# Mutating a nanobody against a Pirellulaceae carrier domain

The nanobody covered a mostly helical face of a carrier domain-containing protein from Pirellulaceae, a surface mixing acidic and hydrophobic side chains. All structures here were computed, and every effect on binding was judged from a modelled interface rather than measured.

Target sequence: MGCGVKPASPPPAATSPASDATVAQVCATTAVMFDVKPGQVKPETSLADLEADQLDYVELVMTLEEKFNVMIDDEVIEDVTGTSDWQQGMKNLTMAKLASAIEQQQAQSGENANAEPSKK

Starting nanobody: QVQLQESGGGLVQAGESLRLSCAASGGTLSDARLGWFRQAPGKEREFVASINVGKDRTYAMDFVKGRFTISRDNSKNTLYLQMNSLKPEDTAVYYCAAFFPVPRGPFLPVEEYWGQGTQVTVSS

Structure prediction before any mutation:
């Protein structure tokens, strides 16, 4: 799974909270994927809270990449979680941080922030 | 090493159905996450559907939900995509893929295996 686009330059774009709309879409997509009720996935829910394994992460990222028409770089995920260790990364990777990673990729790609997935 | 081979593509009219198969050789798919992707001419490859056999879960993107169904046979070495109510916009090369966990490695490692693709063409 490739992660490779960084914000062009801070100020706080790399660490800025994601919009409520992006967070909501990430939560909804995740709830469908993990077959849980919509209200059970919240912005602070981490992948570890959902008991996700490496393959669940890959499936979720591919789905989000398609929905948001971005590529989510591993380096951006490492930045938002603060770690390169996958176990700690799963504990740190909340829906809010996933949404932040998506918005960073959108800002760098120059692609429209419309939520609809498109072709890579 | 696992090798994947798609089959079942072809030329059909809008509204018809096709079933794609993906046969694995050189290994088992039991530990993998399996999925179908497609690529239309001049476009990037896009994710279509996936199956998590270990947790009895499937997922399909909204643009095919209700029309396409991903499944496996009892042997677990063949992946299927049942495509119903086909539309001209479903015209693409369809690829199956298998993603395997790597027990040791960098953050979020997986190994990816891809088939060579099968053409689906839907005429209006």

Numbering is sequential along each chain, with no antibody scheme applied. Mutations were always in the nanobody, and each design was built on and compared with the best so far, called the template.

## 1. Y59F, F107N, V110M

In CDR2, Tyr59 rested on target Val32, Met33 and Thr63. In CDR3, Phe107 lay against a target patch including Ile77 and Trp86, and Val110 touched target Val58.

Predicted affinity fell, and no reliable pose emerged. Putting polar asparagine on a largely hydrophobic patch was a plausible cause, though untested alone.

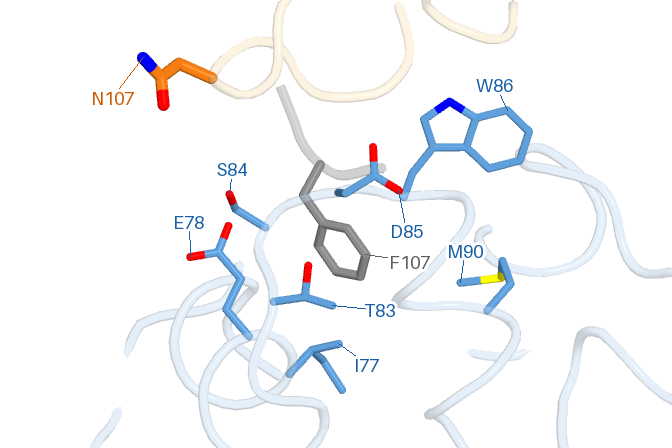
F107N overlaid on the template's pose near target Ile77 and Trp86, with the old side chain gray, the new one orange and target residues blue. These views use one predicted model apiece and draw its polar contacts as dashes; the description keeps to bonds found in a majority of the models.

## 2. N52S, L108S, P109T

Asn52 in CDR2 hydrogen-bonded to target Asp56. In CDR3, Leu108 leaned on target Tyr57 and Pro109 grazed Gln54.

The design came out behind in the prediction and could not be placed confidently. Serine may have been too short to replace either contact, and losing proline may have loosened the loop.

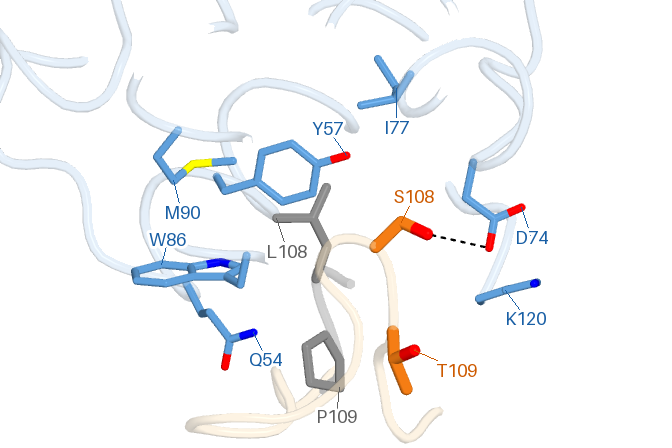
L108S and P109T near target Gln54, Tyr57 and Asp74.

## 3. R33L

Arg33 in CDR1 formed salt bridges with target Asp53, Asp56 and Glu59 and touched Leu55.

Predicted binding was greatly improved, making this the template. Leu33 nestled against target Leu55, Val58 and Glu59, while the binder's Lys55 picked up Asp53. Despite the surrounding acids, this spot apparently preferred a hydrophobic side chain, perhaps because partly burying arginine cost more than its salt bridges repaid.

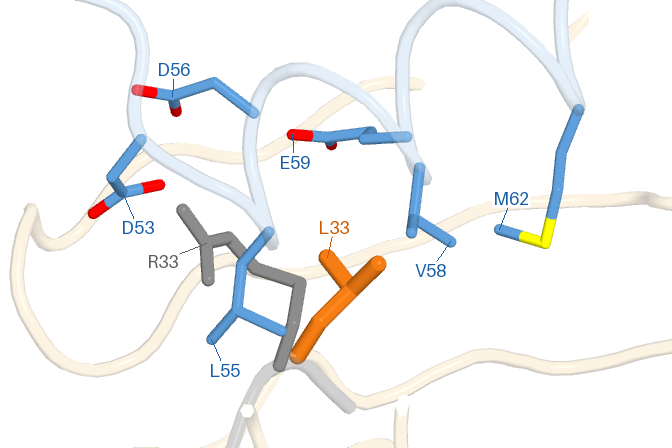
R33L among target Asp53, Leu55, Val58 and Glu59.

## 4. L33G, S50E, P101K

Leu33 covered target Leu55, Val58 and Glu59. Ser50 in CDR2 hydrogen-bonded to that same glutamate, and Pro101 in CDR3 touched target Leu55.

The combination was predicted to be severely damaging, leaving no dependable pose. Each mutation was suspect: glycine removed packing, glutamate faced another acid, and lysine brought charge to a hydrophobic contact.

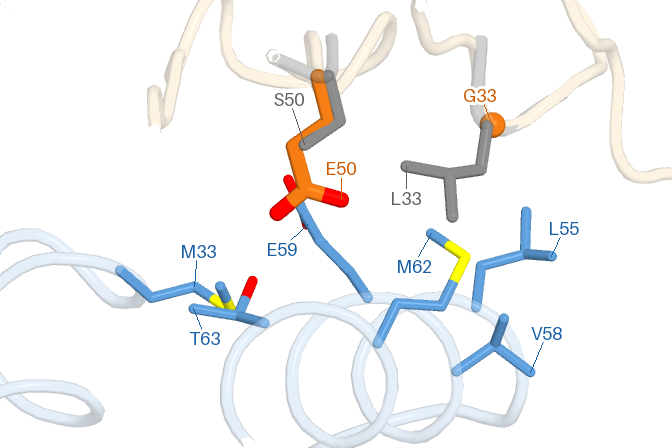
S50E and L33G overlaid on the template's pose near target Leu55, Val58 and Glu59.

## 5. S50K, K55H, L108Q

Ser50 bonded to target Glu59, and Lys55 in CDR2 paired with target Asp53 and Asp56. Leu108 had no consistent partner in this template.

Predicted affinity fell sharply. Lys50 gained a salt bridge to Glu59, but His55 kept only packing and a hydrogen bond at the aspartates, and Gln108 made little contact. Framework Phe47 lost its contacts with target Met62 and Glu66, suggesting that the long Lys50 crowded the interface.

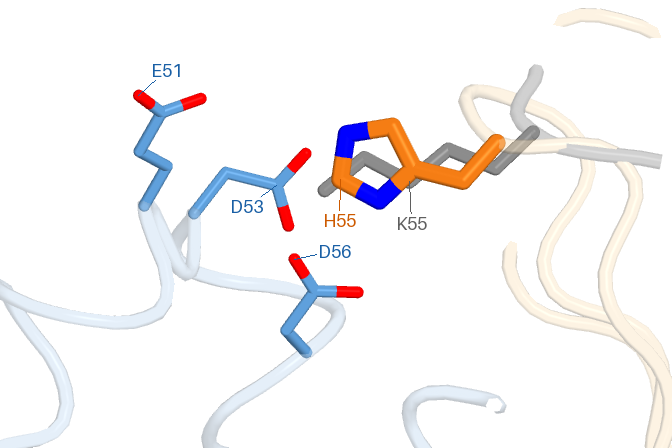
K55H beside target Glu51, Asp53 and Asp56.

## 6. F99I, G105N, F107W

Within CDR3, Phe99 touched target Met62, Gly105 had no lasting contact, and Phe107 sat against target Tyr57, Ile77, Trp86 and Gly89.

Predicted binding was essentially unchanged, so the template stayed. Trp107 kept Tyr57 and Ile77 but traded its other partners for Glu78 and Ser84. Ile99 only brushed the target and Asn105 found no partner, so small gains and losses may have cancelled.

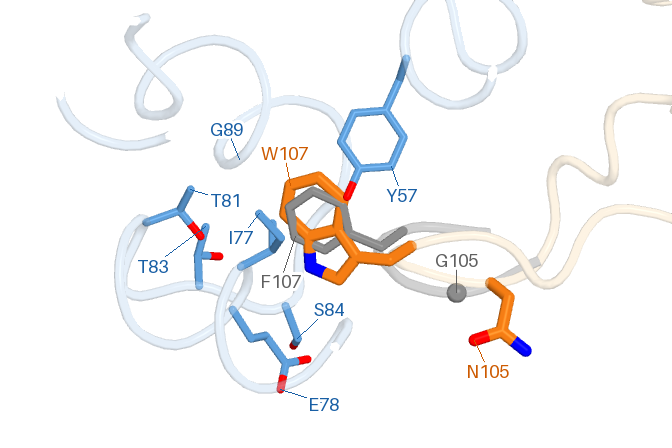
F107W and G105N near target Tyr57, Ile77, Glu78 and Ser84.

## 7. F100Y, P106G, F107I

In CDR3, Phe100 and Pro106 skimmed target Leu55 and Ser84, respectively, while Phe107 occupied the Tyr57/Ile77 patch.

These mutations were predicted to be tolerated, without displacing the template. Tyr100 remained peripheral. Ile107 still touched Tyr57 and Ile77, and both it and Gly106 made backbone hydrogen bonds with target Ser84, possibly compensating for the missing ring.

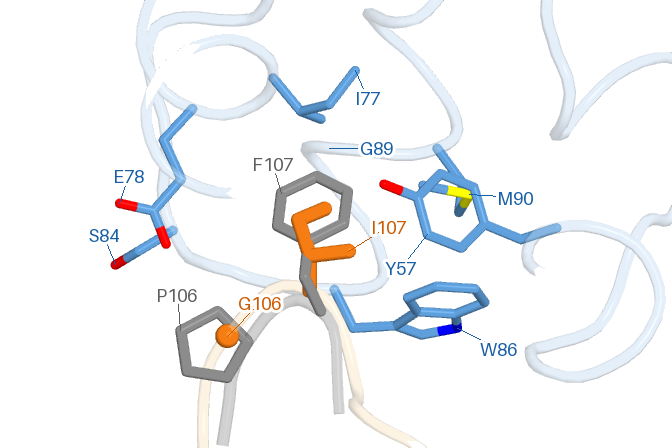
F107I and P106G near target Tyr57, Ile77 and Ser84.

## 8. F107W, L108R, P109S

Phe107 contacted target Tyr57, Ile77, Trp86 and Gly89. Leu108 lacked a regular partner, and Pro109 just reached target Gln54.

The design came out ahead in the prediction and became the template. Trp107 extended the packing to target Thr81, Met90 and Leu93 and hydrogen-bonded to the Thr83 backbone. Arg108 paired with target Glu65 and bonded to the Ile72 backbone. Ser109 bonded to target Gln54, and the CDR3 backbone gained hydrogen bonds to Gln54 and Trp86.

Since F107W had brought no net gain in design 6, the mutations probably worked together to reseat the loop.

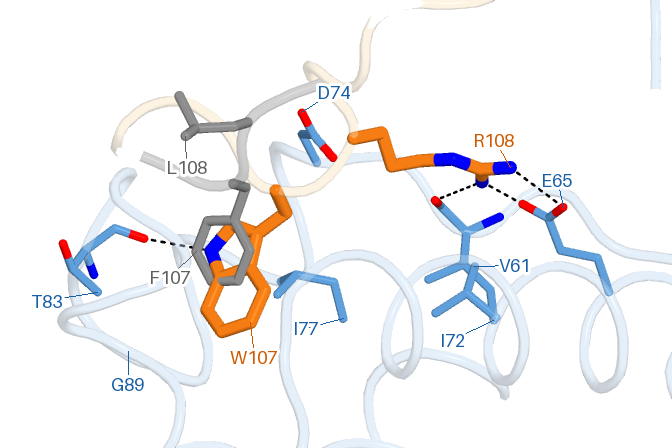
F107W and L108R near target Glu65, Ile72, Ile77 and Thr83.

## 9. S50Y, P103E, W107M

Ser50 bonded to target Glu59, Pro103 in CDR3 grazed target Trp86 and Gln87, and Trp107 filled the pocket between Tyr57 and Trp86.

Predicted binding was strongly reduced. Met107 lost target Ile77, Thr81 and the Thr83 bond, while Glu103 gained a backbone bond to Trp86. Tyr50 still bonded to Glu59, but the binder's Phe47 and Tyr59 lost contacts. Crowding at 50 and an underfilled pocket could both have contributed.

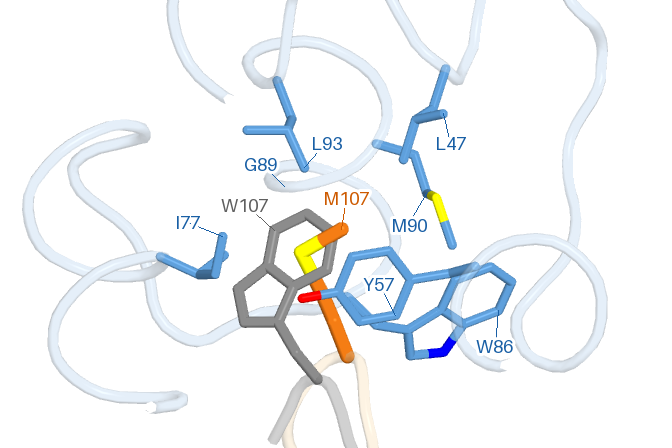
W107M among target Tyr57, Trp86, Met90 and Leu93.

## 10. K55R

Lys55 formed a salt bridge with target Asp56.

The swap was predicted to be neutral and was not kept. Arg55 additionally reached target Asp53 and the Glu51 backbone. Those extra bonds may have been worth little because water competed for them.

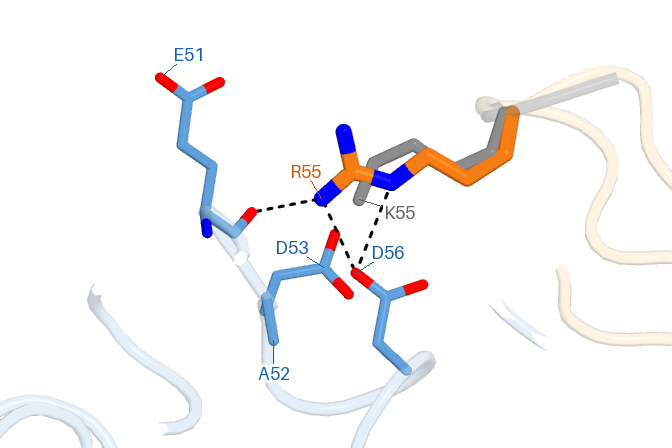
K55R beside target Glu51, Asp53 and Asp56.

## 11. P103M

Pro103 lay just within reach of target Trp86 and Gln87.

Predicted affinity held about level, and the template remained. Met103 touched the same residues just as lightly, suggesting that this side chain contributed little.

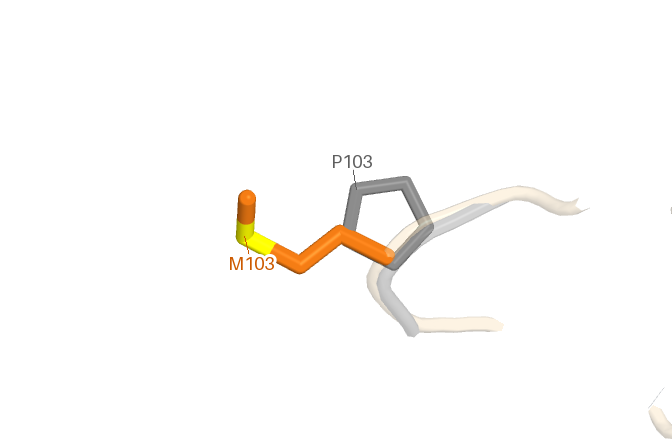
P103M, with no target residue close enough to be drawn.

## 12. K55Y, W107F, V110L

Lys55 paired with target Asp56, Trp107 filled its pocket and bonded to target Thr83, and Val110 rested on target Gln54.

The mutations were expected to reduce affinity substantially. Tyr55 gave up the salt bridge, Phe107 lost Thr81, Leu93 and the Thr83 bond, and Leu110 moved onto target Leu55 and Val58. Hydrogen bonds from the binder's Val102, Pro106 and Arg108 also disappeared, so CDR3 had probably loosened.

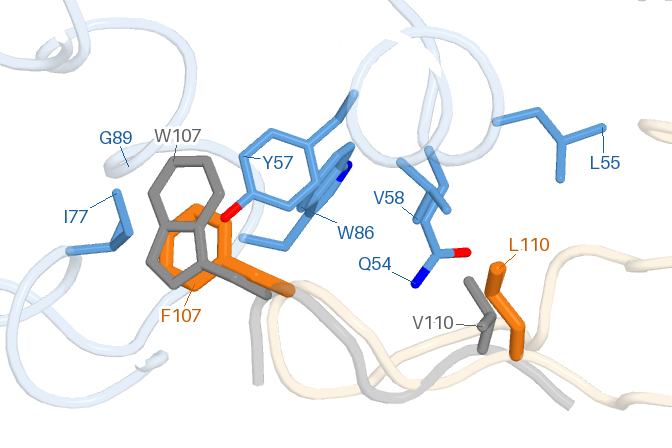
W107F and V110L near target Leu55, Tyr57, Val58 and Trp86.

## 13. R104L, W107I, R108Y

In CDR3, Arg104 and Arg108 formed salt bridges with target Asp85 and Glu65, respectively, flanking Trp107 in its pocket.

This design fell behind in the prediction. Leu104 found no stable partner, Ile107 filled less of the pocket, and Tyr108 bonded to target Glu78 instead. Isoleucine had been tolerated at 107 in design 7, so the lost salt bridges, or the reseated loop's reliance on tryptophan, might explain the difference.

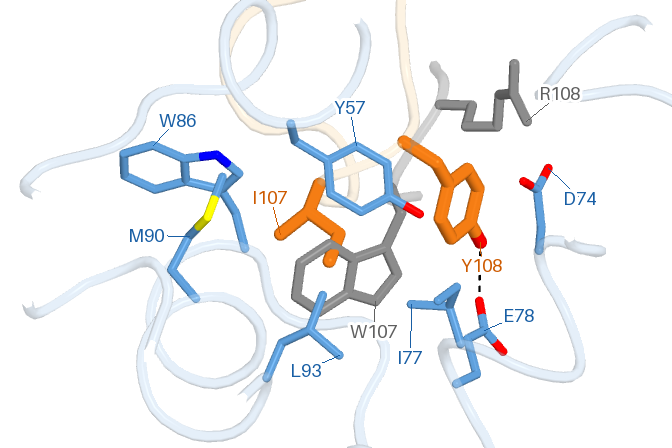
W107I and R108Y near target Tyr57, Asp74, Ile77 and Glu78.

## 14. P101L, P103A, S109G

Pro101 touched target Leu55, Pro103 skimmed Trp86 and Gln87, and Ser109 hydrogen-bonded to target Gln54.

The set was predicted to be damaging. Leu101 contacted both Gln54 and Leu55, but Ala103 and Gly109 made little or no contact, and the binder's Val102 and Gly105 lost their backbone bonds to the target. Removing prolines while adding glycine may have left CDR3 too flexible.

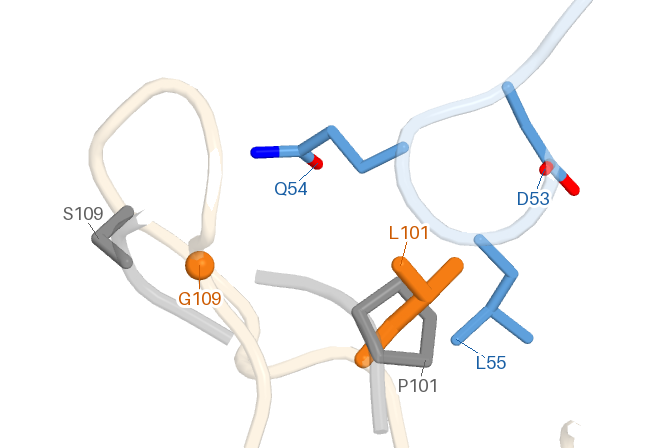
P101L and S109G near target Asp53, Gln54 and Leu55.

## 15. Y59V

Tyr59 lay across target Val32, Met33 and Thr63.

Predicted binding barely moved, and the mutation was not carried forward. Val59 kept Met33 and touched target Glu59, while the binder's Arg57 settled against Met33. A smaller hydrophobic side chain apparently sufficed.

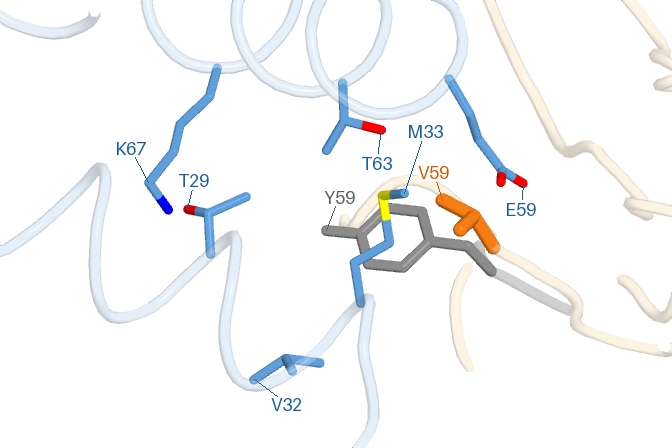
Y59V near target Val32, Met33, Glu59 and Thr63.

## 16. L33F, F99W, W107D

Leu33 covered target Leu55, Val58 and Glu59, Phe99 touched target Met62, and Trp107 occupied the Tyr57/Trp86 pocket.

Predicted affinity dropped steeply. The pose shifted, with Phe33 and Trp99 both contacting target Val58 and Met62 while Asp107 only grazed Trp86. An acid was probably unsuited to that hydrophobic pocket, though the larger rings may also have displaced the binder.

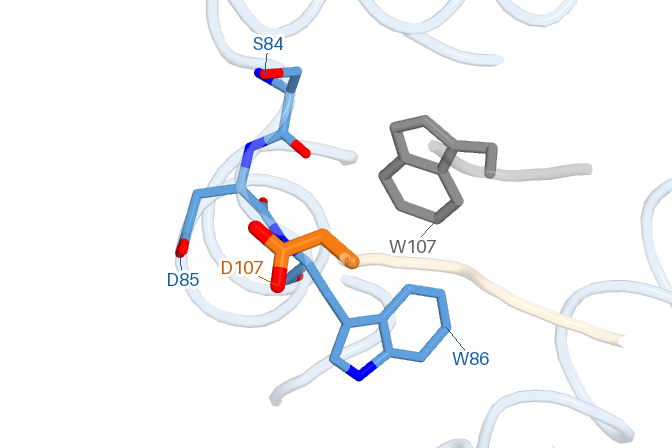
W107D near target Ser84, Asp85 and Trp86, with the template overlaid on the new pose.

## What this target wants from a binder

Design 8 was the best overall, carrying R33L, F107W, L108R and P109S. Its interface was modelled with confidence, and its predicted binding was far better than the starting nanobody's.

Final sequence: QVQLQESGGGLVQAGESLRLSCAASGGTLSDALLGWFRQAPGKEREFVASINVGKDRTYAMDFVKGRFTISRDNSKNTLYLQMNSLKPEDTAVYYCAAFFPVPRGPWRSVEEYWGQGTQVTVSS

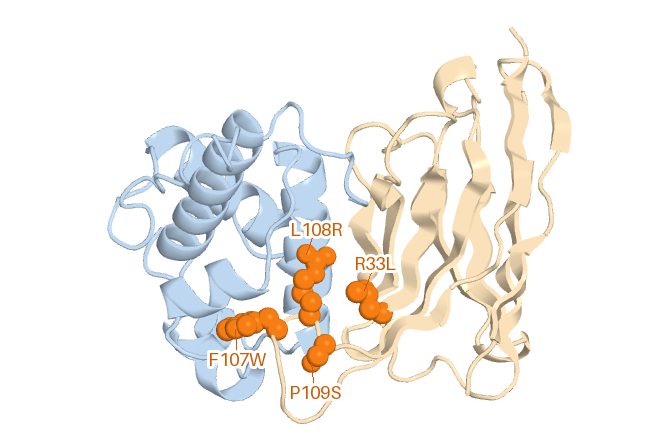
The final complex, with the target pale blue, the binder pale orange and the mutated side chains as orange spheres.

The predictions favored leucine at binder position 33, against target Leu55 and Val58, the only gain traced to a single mutation. They also favored Trp107 in the Tyr57/Trp86 pocket together with Arg108 facing target Glu65 and Ser109 at Gln54, in a loop held by backbone hydrogen bonds.

Around these, the best model kept a small Ser50 at target Glu59, positive residues at 55, 57 and 104 facing target aspartates, and Phe37, Phe47 and Phe99 over target Met62. Positions 59 and 103 accepted other hydrophobic side chains, and 55 accepted arginine.

The predictions argued against bulk or negative charge at 50, polar or acidic residues at 107, and loosening CDR3, although these warnings all came from combined mutations. On this acidic surface, additional salt bridges did not by themselves improve predicted binding.